# Substitutions in a minibinder against a fungal DUF7770 protein

An arginine projects from a β-strand of the target, a DUF7770 domain-containing protein from Agaricomycetes, with an aspartate close beside it. Around this charged pair lie nonpolar side chains and loops rich in serine, threonine and proline.

Target sequence: MLYVIHDTSFDIVAELMAITTIYDKNLNAADKNRFISKIVVTASSTVSTTIDGNYYHWRIYLRLSQSDISNSSSKSVILDMIPTNPPTSTLMITSNAYASSNSPAKIEFDIFPAKPLTVGQVIDLFIEKGMHRYTFDATGSGCLFWIMTGIHHLHEANLIEAGAPNKFHTFHMAQANLHPERHPLPLRKGTFY

Starting binder sequence: MDFDFFLADDDDFDEFSFLLTPEEREIFKKALKKLKAKDDIETRKQLNKLYIKIAKKLQEMRR

In silico complex, binder last:
């Protein structure tokens, strides 16, 4: 055997999880070429049948520019990492009829592109950086860490305003101080694989 | 499938209702209204059943 032993089972698992971890069947193809006017990071409520906490679930809305000429009526594209089959998760990518969250109790944080930025460019960067390969922690938590990691990648690629990661961290800490029952600290983290 | 937290907001209806039948969508809408009016365990259980169904459909339909 000439091999340095690579963990072939790890490679197969990583490949299978990449194949099965994205749901984009409700992404309109026309929306991939549309420009983003702003990125809206949004928190909305969850519930539990077993735990008293009402933690937030965080999503990214890519708000579509109104100046685009397009035959699509979509106003945003949602990037949403959700737990669907532990240890695996699903990166859901969805064309959306609304510009942002319709939740009356939502929390939103706006991030502006630093340069012309399309939906497809964000999706391609996220796939390149492995944002679709994520497992939540043992409690089913970790969506905020996923969001922060996505913002980090966008910033490192010079696609968003330079202060965005620090401004978002400050924003989150302020929210956690106001609503500690909805924002677990220390930050719960999943794992990229 | 054992999740601590699950879908309970209008954003979840907007994002996931296409995975449900028209009958299930009406149940989802009514459950969200009931939860907003009075948060109770029976309504949470009803929403949990819908979330489990959504999660299973996502697993079947990915790629």
């Amino acid at each position: 055997m000439l091999y340095v032993i690579h963990d072939t089972s790890f490679d197969i698992v990583a490949e299978l999880m990449a194949i099965t971890t994205i749901y984009d069947k409700n992404l309109n193809a026309a929306d991939k070429n549309r420009f983003i006017s702003k990125i809206v990071v949004t928190a909305s409520s969850t519930v539990s049948t077993t735990i008293d906490g009402n933690y937030y679930h965080w999503r990214i809305y890519l708000r579509l520019s109104q100046s685009d000429i397009s035959n699509s009526s979509s106003k945003s594209v949602i990037l949403d990492m959700i737990p669907t089959n532990p240890p695996t998760s699903t990166l859901m990518i969805t064309s959306n009829a609304y510009a942002s969250s319709n939740s009356p109790a939502k929390i939103e944080f706006d991030i502006f592109p630093a340069k012309p930025l399309t939906v497809g460019q964000v999706i391609d960067l996220f796939i390149e950086k492995g944002m679709h390969r994520y497992t939540f922690d043992a409690t089913g938590s970790g969506c905020l860490f996923w969001i922060m990691t996505g913002i980090h990648h966008l910033h490192e690629a010079n696609l968003i305003e330079a202060g965005a990661p620090n401004k978002f961290h400050t924003f989150h800490m302020a929210q956690a101080n106001l609503h500690p029952e909805r924002h677990p600290l220390p930050l719960r983290k999943g794992t990229f694989y | 499938m054992d999740f601590d937290f699950f879908l309970a907001d209008d954003d979840d209806f907007d994002e996931f209702s296409f995975l449900l039948t028209p009958e299930e969508r009406e149940i989802f809408k009514k459950a969200l209204k009931k939860l907003k009016a009075k948060d109770d365990i029976e309504t949470r259980k009803q929403l949990n059943k819908l979330y489990i169904k959504i999660a299973k459909k996502l697993q079947e339909m990915r790629r």

The 63-residue binder meets the site through its N-terminal loop, helix 1, helix 3 and a short C-terminal tail, with helix 1 facing the charged pair, target Arg59 and Asp80. All structures and binding effects described here are computed rather than measured, and are best read as plausible estimates. Each variant is compared with its parent, the best design up to that point.

Variant 1. The predicted consequence of Q59I is a large loss of binding. In the parent, Gln59 on helix 3 rests against target Thr84 and Asn85, whereas the variant has no reliable placement on the target. A branched, nonpolar side chain may suit this polar loop edge less well than a flexible amide. The parent is retained.

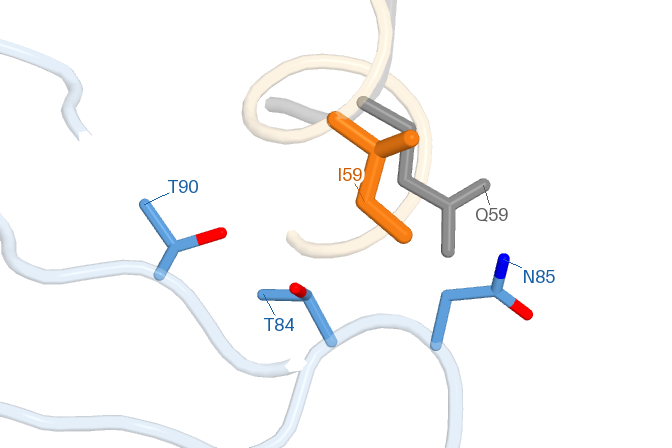
Q59I laid onto the parent's pose near target Thr84, Asn85 and Thr90, with the old side chain in gray, the new one in orange and target residues in blue. Throughout, dashed lines are the polar contacts of just the one model drawn; the text counts only contacts that most of the models share.

Variant 2. F5N is expected to leave the binder less able to bind the target. Phe5, in the N-terminal loop, lies against target Ser48, Ile51 and Tyr55, while asparagine only grazes Asn54. The pose shifts, and although binder Asp11 gains a salt bridge to target Arg59, the loop loses its backbone hydrogen bonds to Val47 and Ser48. The ring probably helps hold this version of the loop in place, and Phe5 stays.

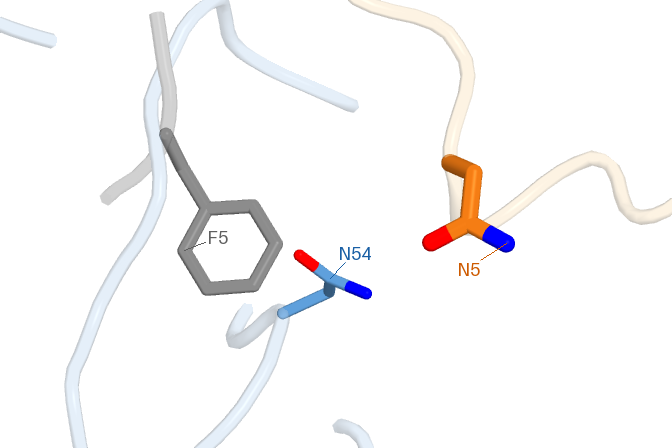
F5N near target Asn54, with the parent laid onto the variant's pose.

Variant 3. Here D11Y sharply lowers modelled binding. Asp11 on helix 1 hydrogen-bonds to target Ser101 and to the backbone of Asn102 and Ser103. With tyrosine, no dependable complex emerges. A compact carboxylate can accept hydrogen bonds from several directions within a loop, an arrangement that a bulky phenol is unlikely to reproduce. The substitution is dropped.

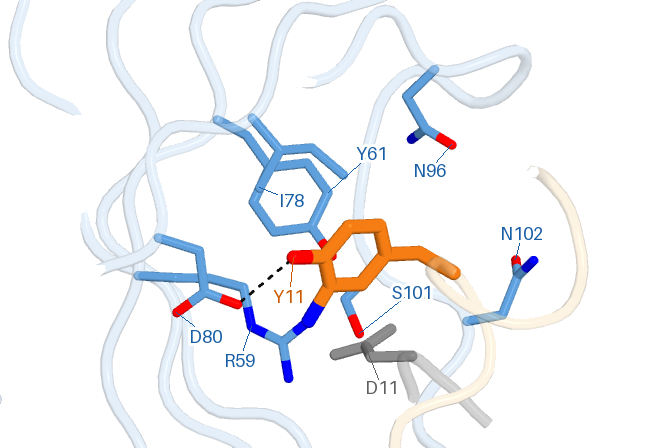
D11Y among target residues including Arg59, Tyr61, Ser101 and Asn102.

Variant 4. For D2N, the computed result is a loss of binding. Binder Asp2 has no persistent partner, whereas asparagine hydrogen-bonds to the backbone of target Ala138. Further along the N-terminal loop, however, the backbone bonds to target Val47 and Ser48 disappear, and Phe5 leaves target Tyr55. The new bond may draw the loop away from more useful contacts, and the parent stands.

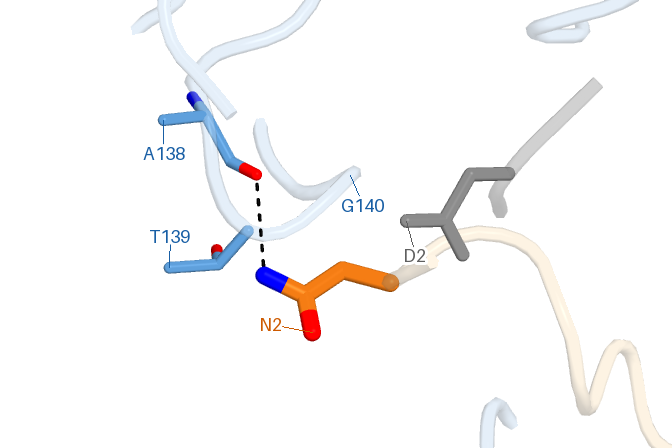
D2N beside target Ala138, Thr139 and Gly140, with the parent laid onto the variant's pose.

Variant 5. The E15R variant is predicted to bind less well. Glu15 on helix 1 forms a salt bridge with target Arg59 while lying near the like-charged Asp80. Arginine reverses these relationships, pairing with Asp80 and approaching Arg59, and its packing moves from Asp80 and Met92 to Thr94. The two pairings are apparently unequal, perhaps because an acid here works with binder Asp12 to complement Arg59. Glu15 is kept.

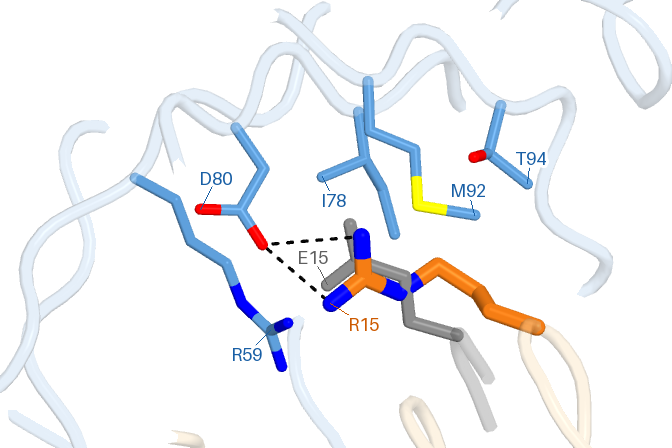
E15R with target Arg59, Ile78, Asp80, Met92 and Thr94.

Variant 6. A8F keeps predicted binding about steady. Ala8, in the loop just before helix 1, sits against target Thr46 and Val47, but the larger phenylalanine only brushes Thr46. Binder Asp11 and Asp12 gain hydrogen bonds to target Ser44 and Ser45, while the loop loses contacts with Ser48 and Tyr55. These changes may roughly cancel, and the substitution is not carried forward.

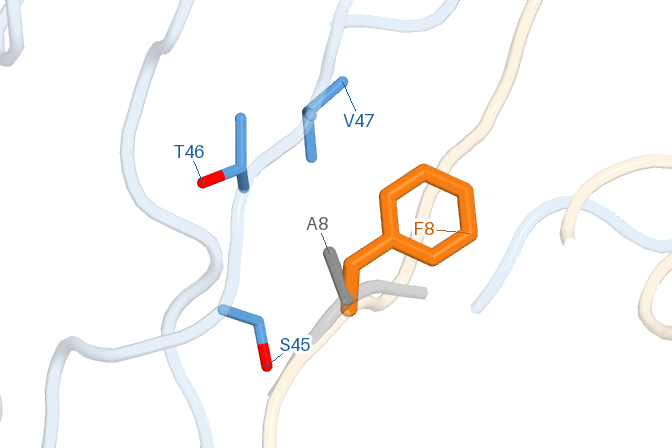
A8F alongside target Ser45, Thr46 and Val47.

Variant 7. The modelled effect of L58F on complex formation is a loss. Leu58 on helix 3 nestles among target Tyr23, Thr84 and Met92. Phenylalanine keeps these partners and adds Ile82, but the binder shifts and its N-terminal loop loses contacts with target Ser48 and Tyr55. The ring may be too large to fit without disturbing the rest of the interface. Leucine remains.

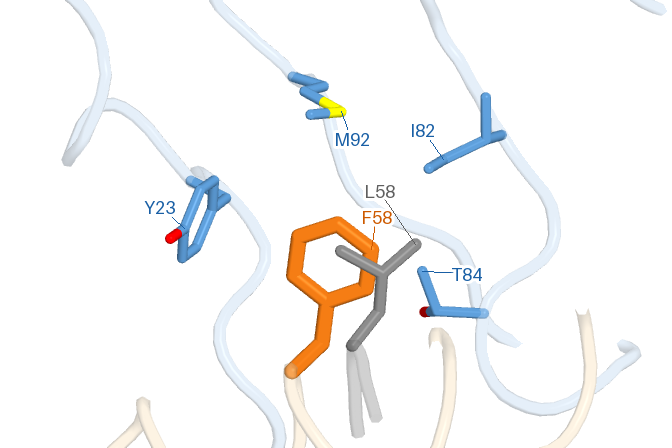
L58F among target Tyr23, Ile82, Thr84 and Met92.

Variant 8. F5S is expected to leave the binder far less able to bind. Serine removes the ring that lies against target Ser48, Ile51 and Tyr55, and the binder no longer adopts a well-defined pose. As with F5N, the otherwise unchanged loop seems to need packing that a small polar group cannot supply. The parent is unchanged.

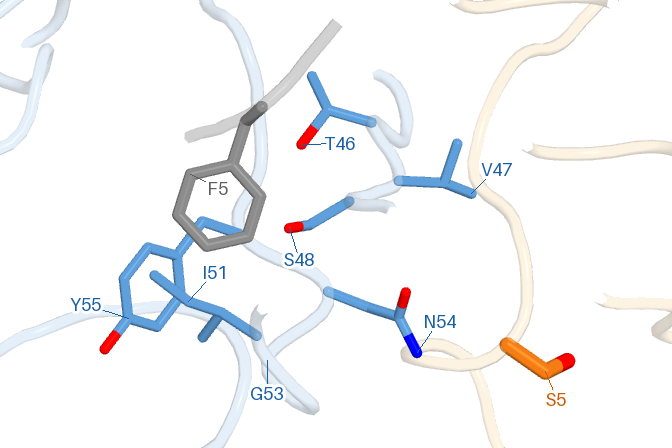
F5S laid onto the parent's pose, near target residues including Ser48, Ile51 and Tyr55.

Variant 9. Here F5Q greatly lowers computed binding. Glutamine is longer than serine or asparagine, yet the complex is too uncertain to show any replacement for the contacts of binder Phe5. Extra reach apparently does not make up for the flat, nonpolar surface in this loop sequence. The variant is set aside.

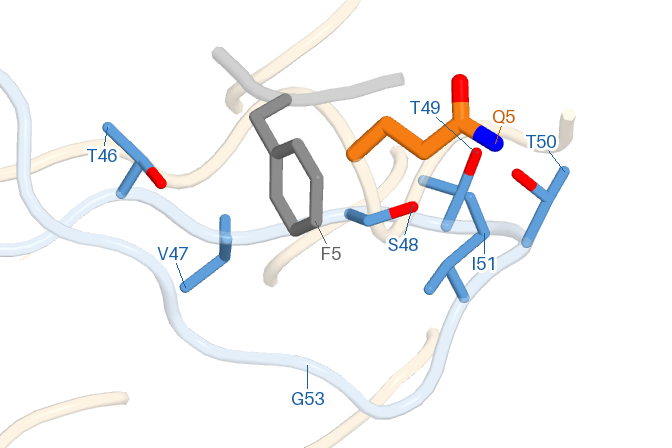
F5Q laid onto the parent's pose, near target residues including Val47, Ser48, Thr49 and Ile51.

Variant 10. Together, F3T and F6H bring a large predicted loss. In the parent's N-terminal loop, Phe3 covers target Pro83, Thr84 and Pro86, while Phe6 lies along Val47, Ser48 and Thr49 and pairs its backbone with that of Val47. The variant cannot be placed reliably. Reduced hydrophobic surface is a likely cause, although the two effects cannot be separated. Both phenylalanines stay.

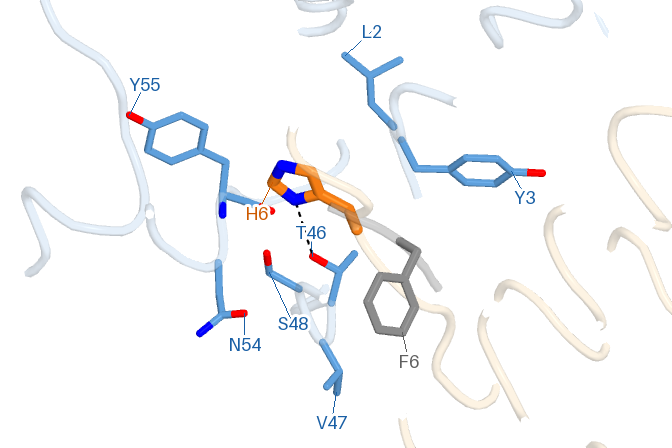
F6H with target residues including Val47, Ser48, Asn54 and Tyr55.

Variant 11. The A8R variant is predicted to be much less able to bind. The contact of binder Ala8 with target Thr46 and Val47 gives way to an unsettled complex. Size alone is an unlikely explanation, since phenylalanine is tolerated here. A strongly polar, charged group may fit poorly against this strand, and alanine is retained.

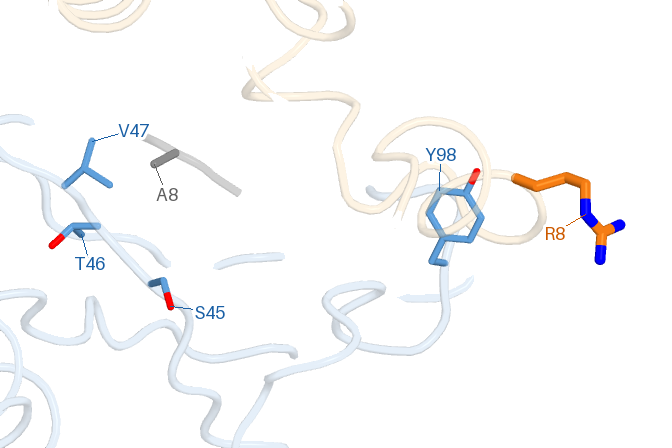
A8R laid onto the parent's pose, with target Ser45, Thr46, Val47 and Tyr98.

Variant 12. R62M raises predicted binding. Arg62, in the binder's tail, hydrogen-bonds to target Thr90 and the backbone of Thr20 and Ser89. Methionine gives up these bonds but keeps the packing against Thr20, Thr21 and Thr90 and extends it to Ile22 and Tyr23, suggesting that a flexible nonpolar chain suits this patch. At the other end of the interface, binder Phe5 moves from target Ser48 and Tyr55 to His57 and Pro83. This variant becomes the parent.

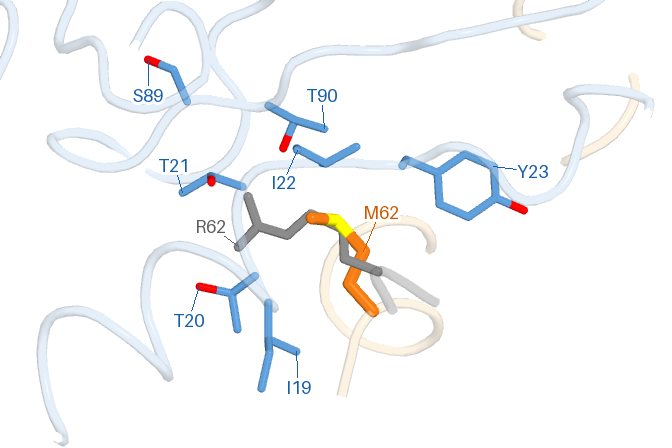
R62M beside target Ile19 through Tyr23, Ser89 and Thr90.

Variant 13. The computed consequence of combining F5H, D12N and R44M is a large loss. In the parent, Phe5 touches target His57, Ile82 and Pro83, and Asp12 on helix 1 forms a salt bridge with target Arg59. Arg44 on helix 3 hydrogen-bonds to target Asn54 and the backbone of Ser48 and Thr50. The variant has no trustworthy pose. Removing the salt bridge, the arginine's donors or the nonpolar ring could each contribute, and none of the substitutions is kept.

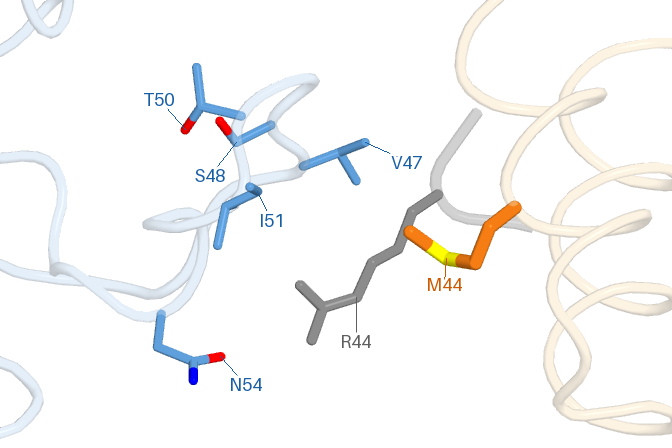
R44M with target Val47, Ser48, Thr50, Ile51 and Asn54.

Variant 14. D10E with L58I is expected to leave the binder better able to bind. On helix 1, Asp10 only skims target Pro104, and glutamate stays similarly peripheral near Ser103 and Pro104. On helix 3, Leu58 contacts target Tyr23 and Met92 in this parent, and isoleucine adds Thr84 without adding bulk. Binder Phe3 also reaches Thr84, and Asp14 engages target Tyr98 and Asn102. Better packing is plausible, but neither substitution is tested alone. Both pass into the new parent.

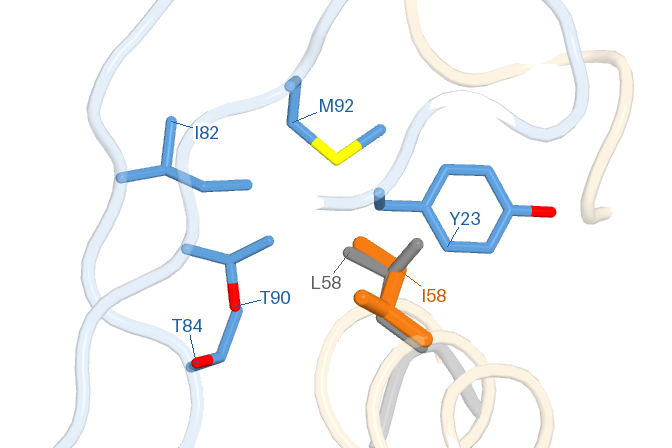
L58I among target Tyr23, Ile82, Thr84, Thr90 and Met92.

Variant 15. Here D4P, F5N and M62Q jointly raise modelled binding. Binder Asp4 hydrogen-bonds to target Ser48, whereas proline settles against Val47 and Pro83. Phe5 has no persistent contact in this parent, and Asn5 now bonds to target Ser48, including a backbone-to-backbone pairing. In the tail, Gln62 leaves the patch occupied by methionine and only grazes target Lys25. Since F5N alone is unfavorable in the starting design, proline may shape a loop in which asparagine fits, or the ring may already have become dispensable. The individual contributions are unresolved, and all three are carried forward.

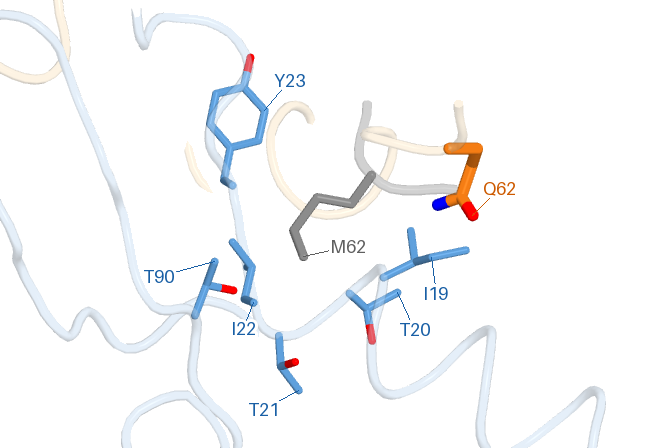
M62Q beside target Ile19 through Tyr23 and Thr90.

Variant 16. For A8H, the predicted outcome is a large loss of binding. Binder Ala8 now lightly touches target Ser45 and Thr46, while histidine lies against Val47 and hydrogen-bonds to its backbone. Helix 1 regains bonds to target Asn102 and Ser103, but binder Arg44 loses its bonds to Thr46, and Asp39 its bond to Asn54. A polar newcomer at position 8 may disturb this neighboring network. The parent is retained.

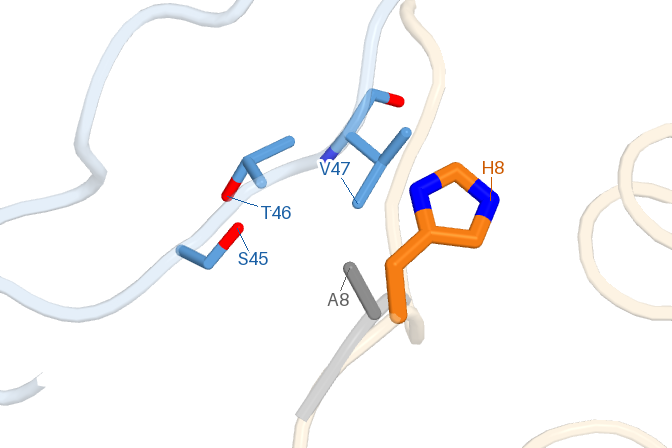
A8H alongside target Ser45, Thr46 and Val47.

The best design overall is variant 15, which differs from the start by D4P, F5N, D10E, L58I and R62Q. It is predicted to bind far better than the starting design, and its interface is modelled with confidence.

Final binder sequence: MDFPNFLADEDDFDEFSFLLTPEEREIFKKALKKLKAKDDIETRKQLNKLYIKIAKKIQEMQR

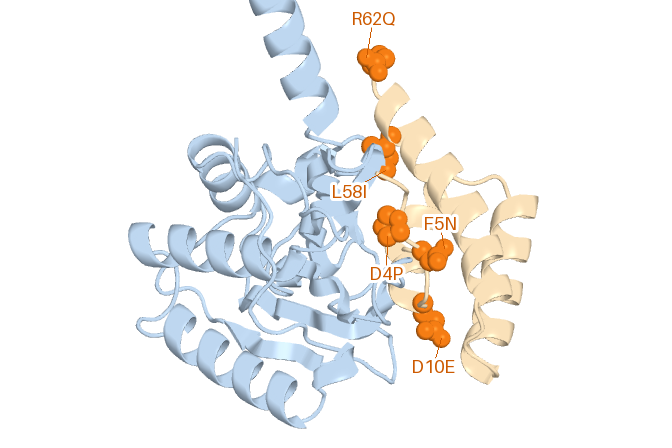
The whole final complex, with the target in pale blue, the binder in pale orange and side chains that differ from the start as orange spheres.

Against this target, the predictions favor an acidic face on helix 1. Binder Asp12 and Glu15 pair with target Arg59, and the compact Asp11 bonds to the loop at Ser101 and Asn102. Beside them, binder Phe16 and Phe18, which are never varied, cover target Ile82, Met92 and Tyr23. On helix 3, the favored designs have a medium-sized aliphatic residue at position 58, glutamine at 59 against target Thr84, and arginine at 44 as a hydrogen-bond donor. In the tail, methionine is favored over arginine at position 62, although the best design does without that packing.

In the binder's N-terminal loop, the predictions favor keeping Phe3 and Phe6 against the target's proline-rich loop and Val47, with backbone pairing to Val47 or Ser48. Position 5 depends on its surroundings: phenylalanine is preferred in the starting loop, while asparagine serves alongside Pro4 in the final one. Alanine is sufficient at position 8. The changes to avoid, on these predictions, are arginine or histidine at 8, an aromatic ring at 11 or 58, charge reversal at 15, isoleucine at 59, and isolated swaps to neutral polar residues at 2 or 5 in the starting loop.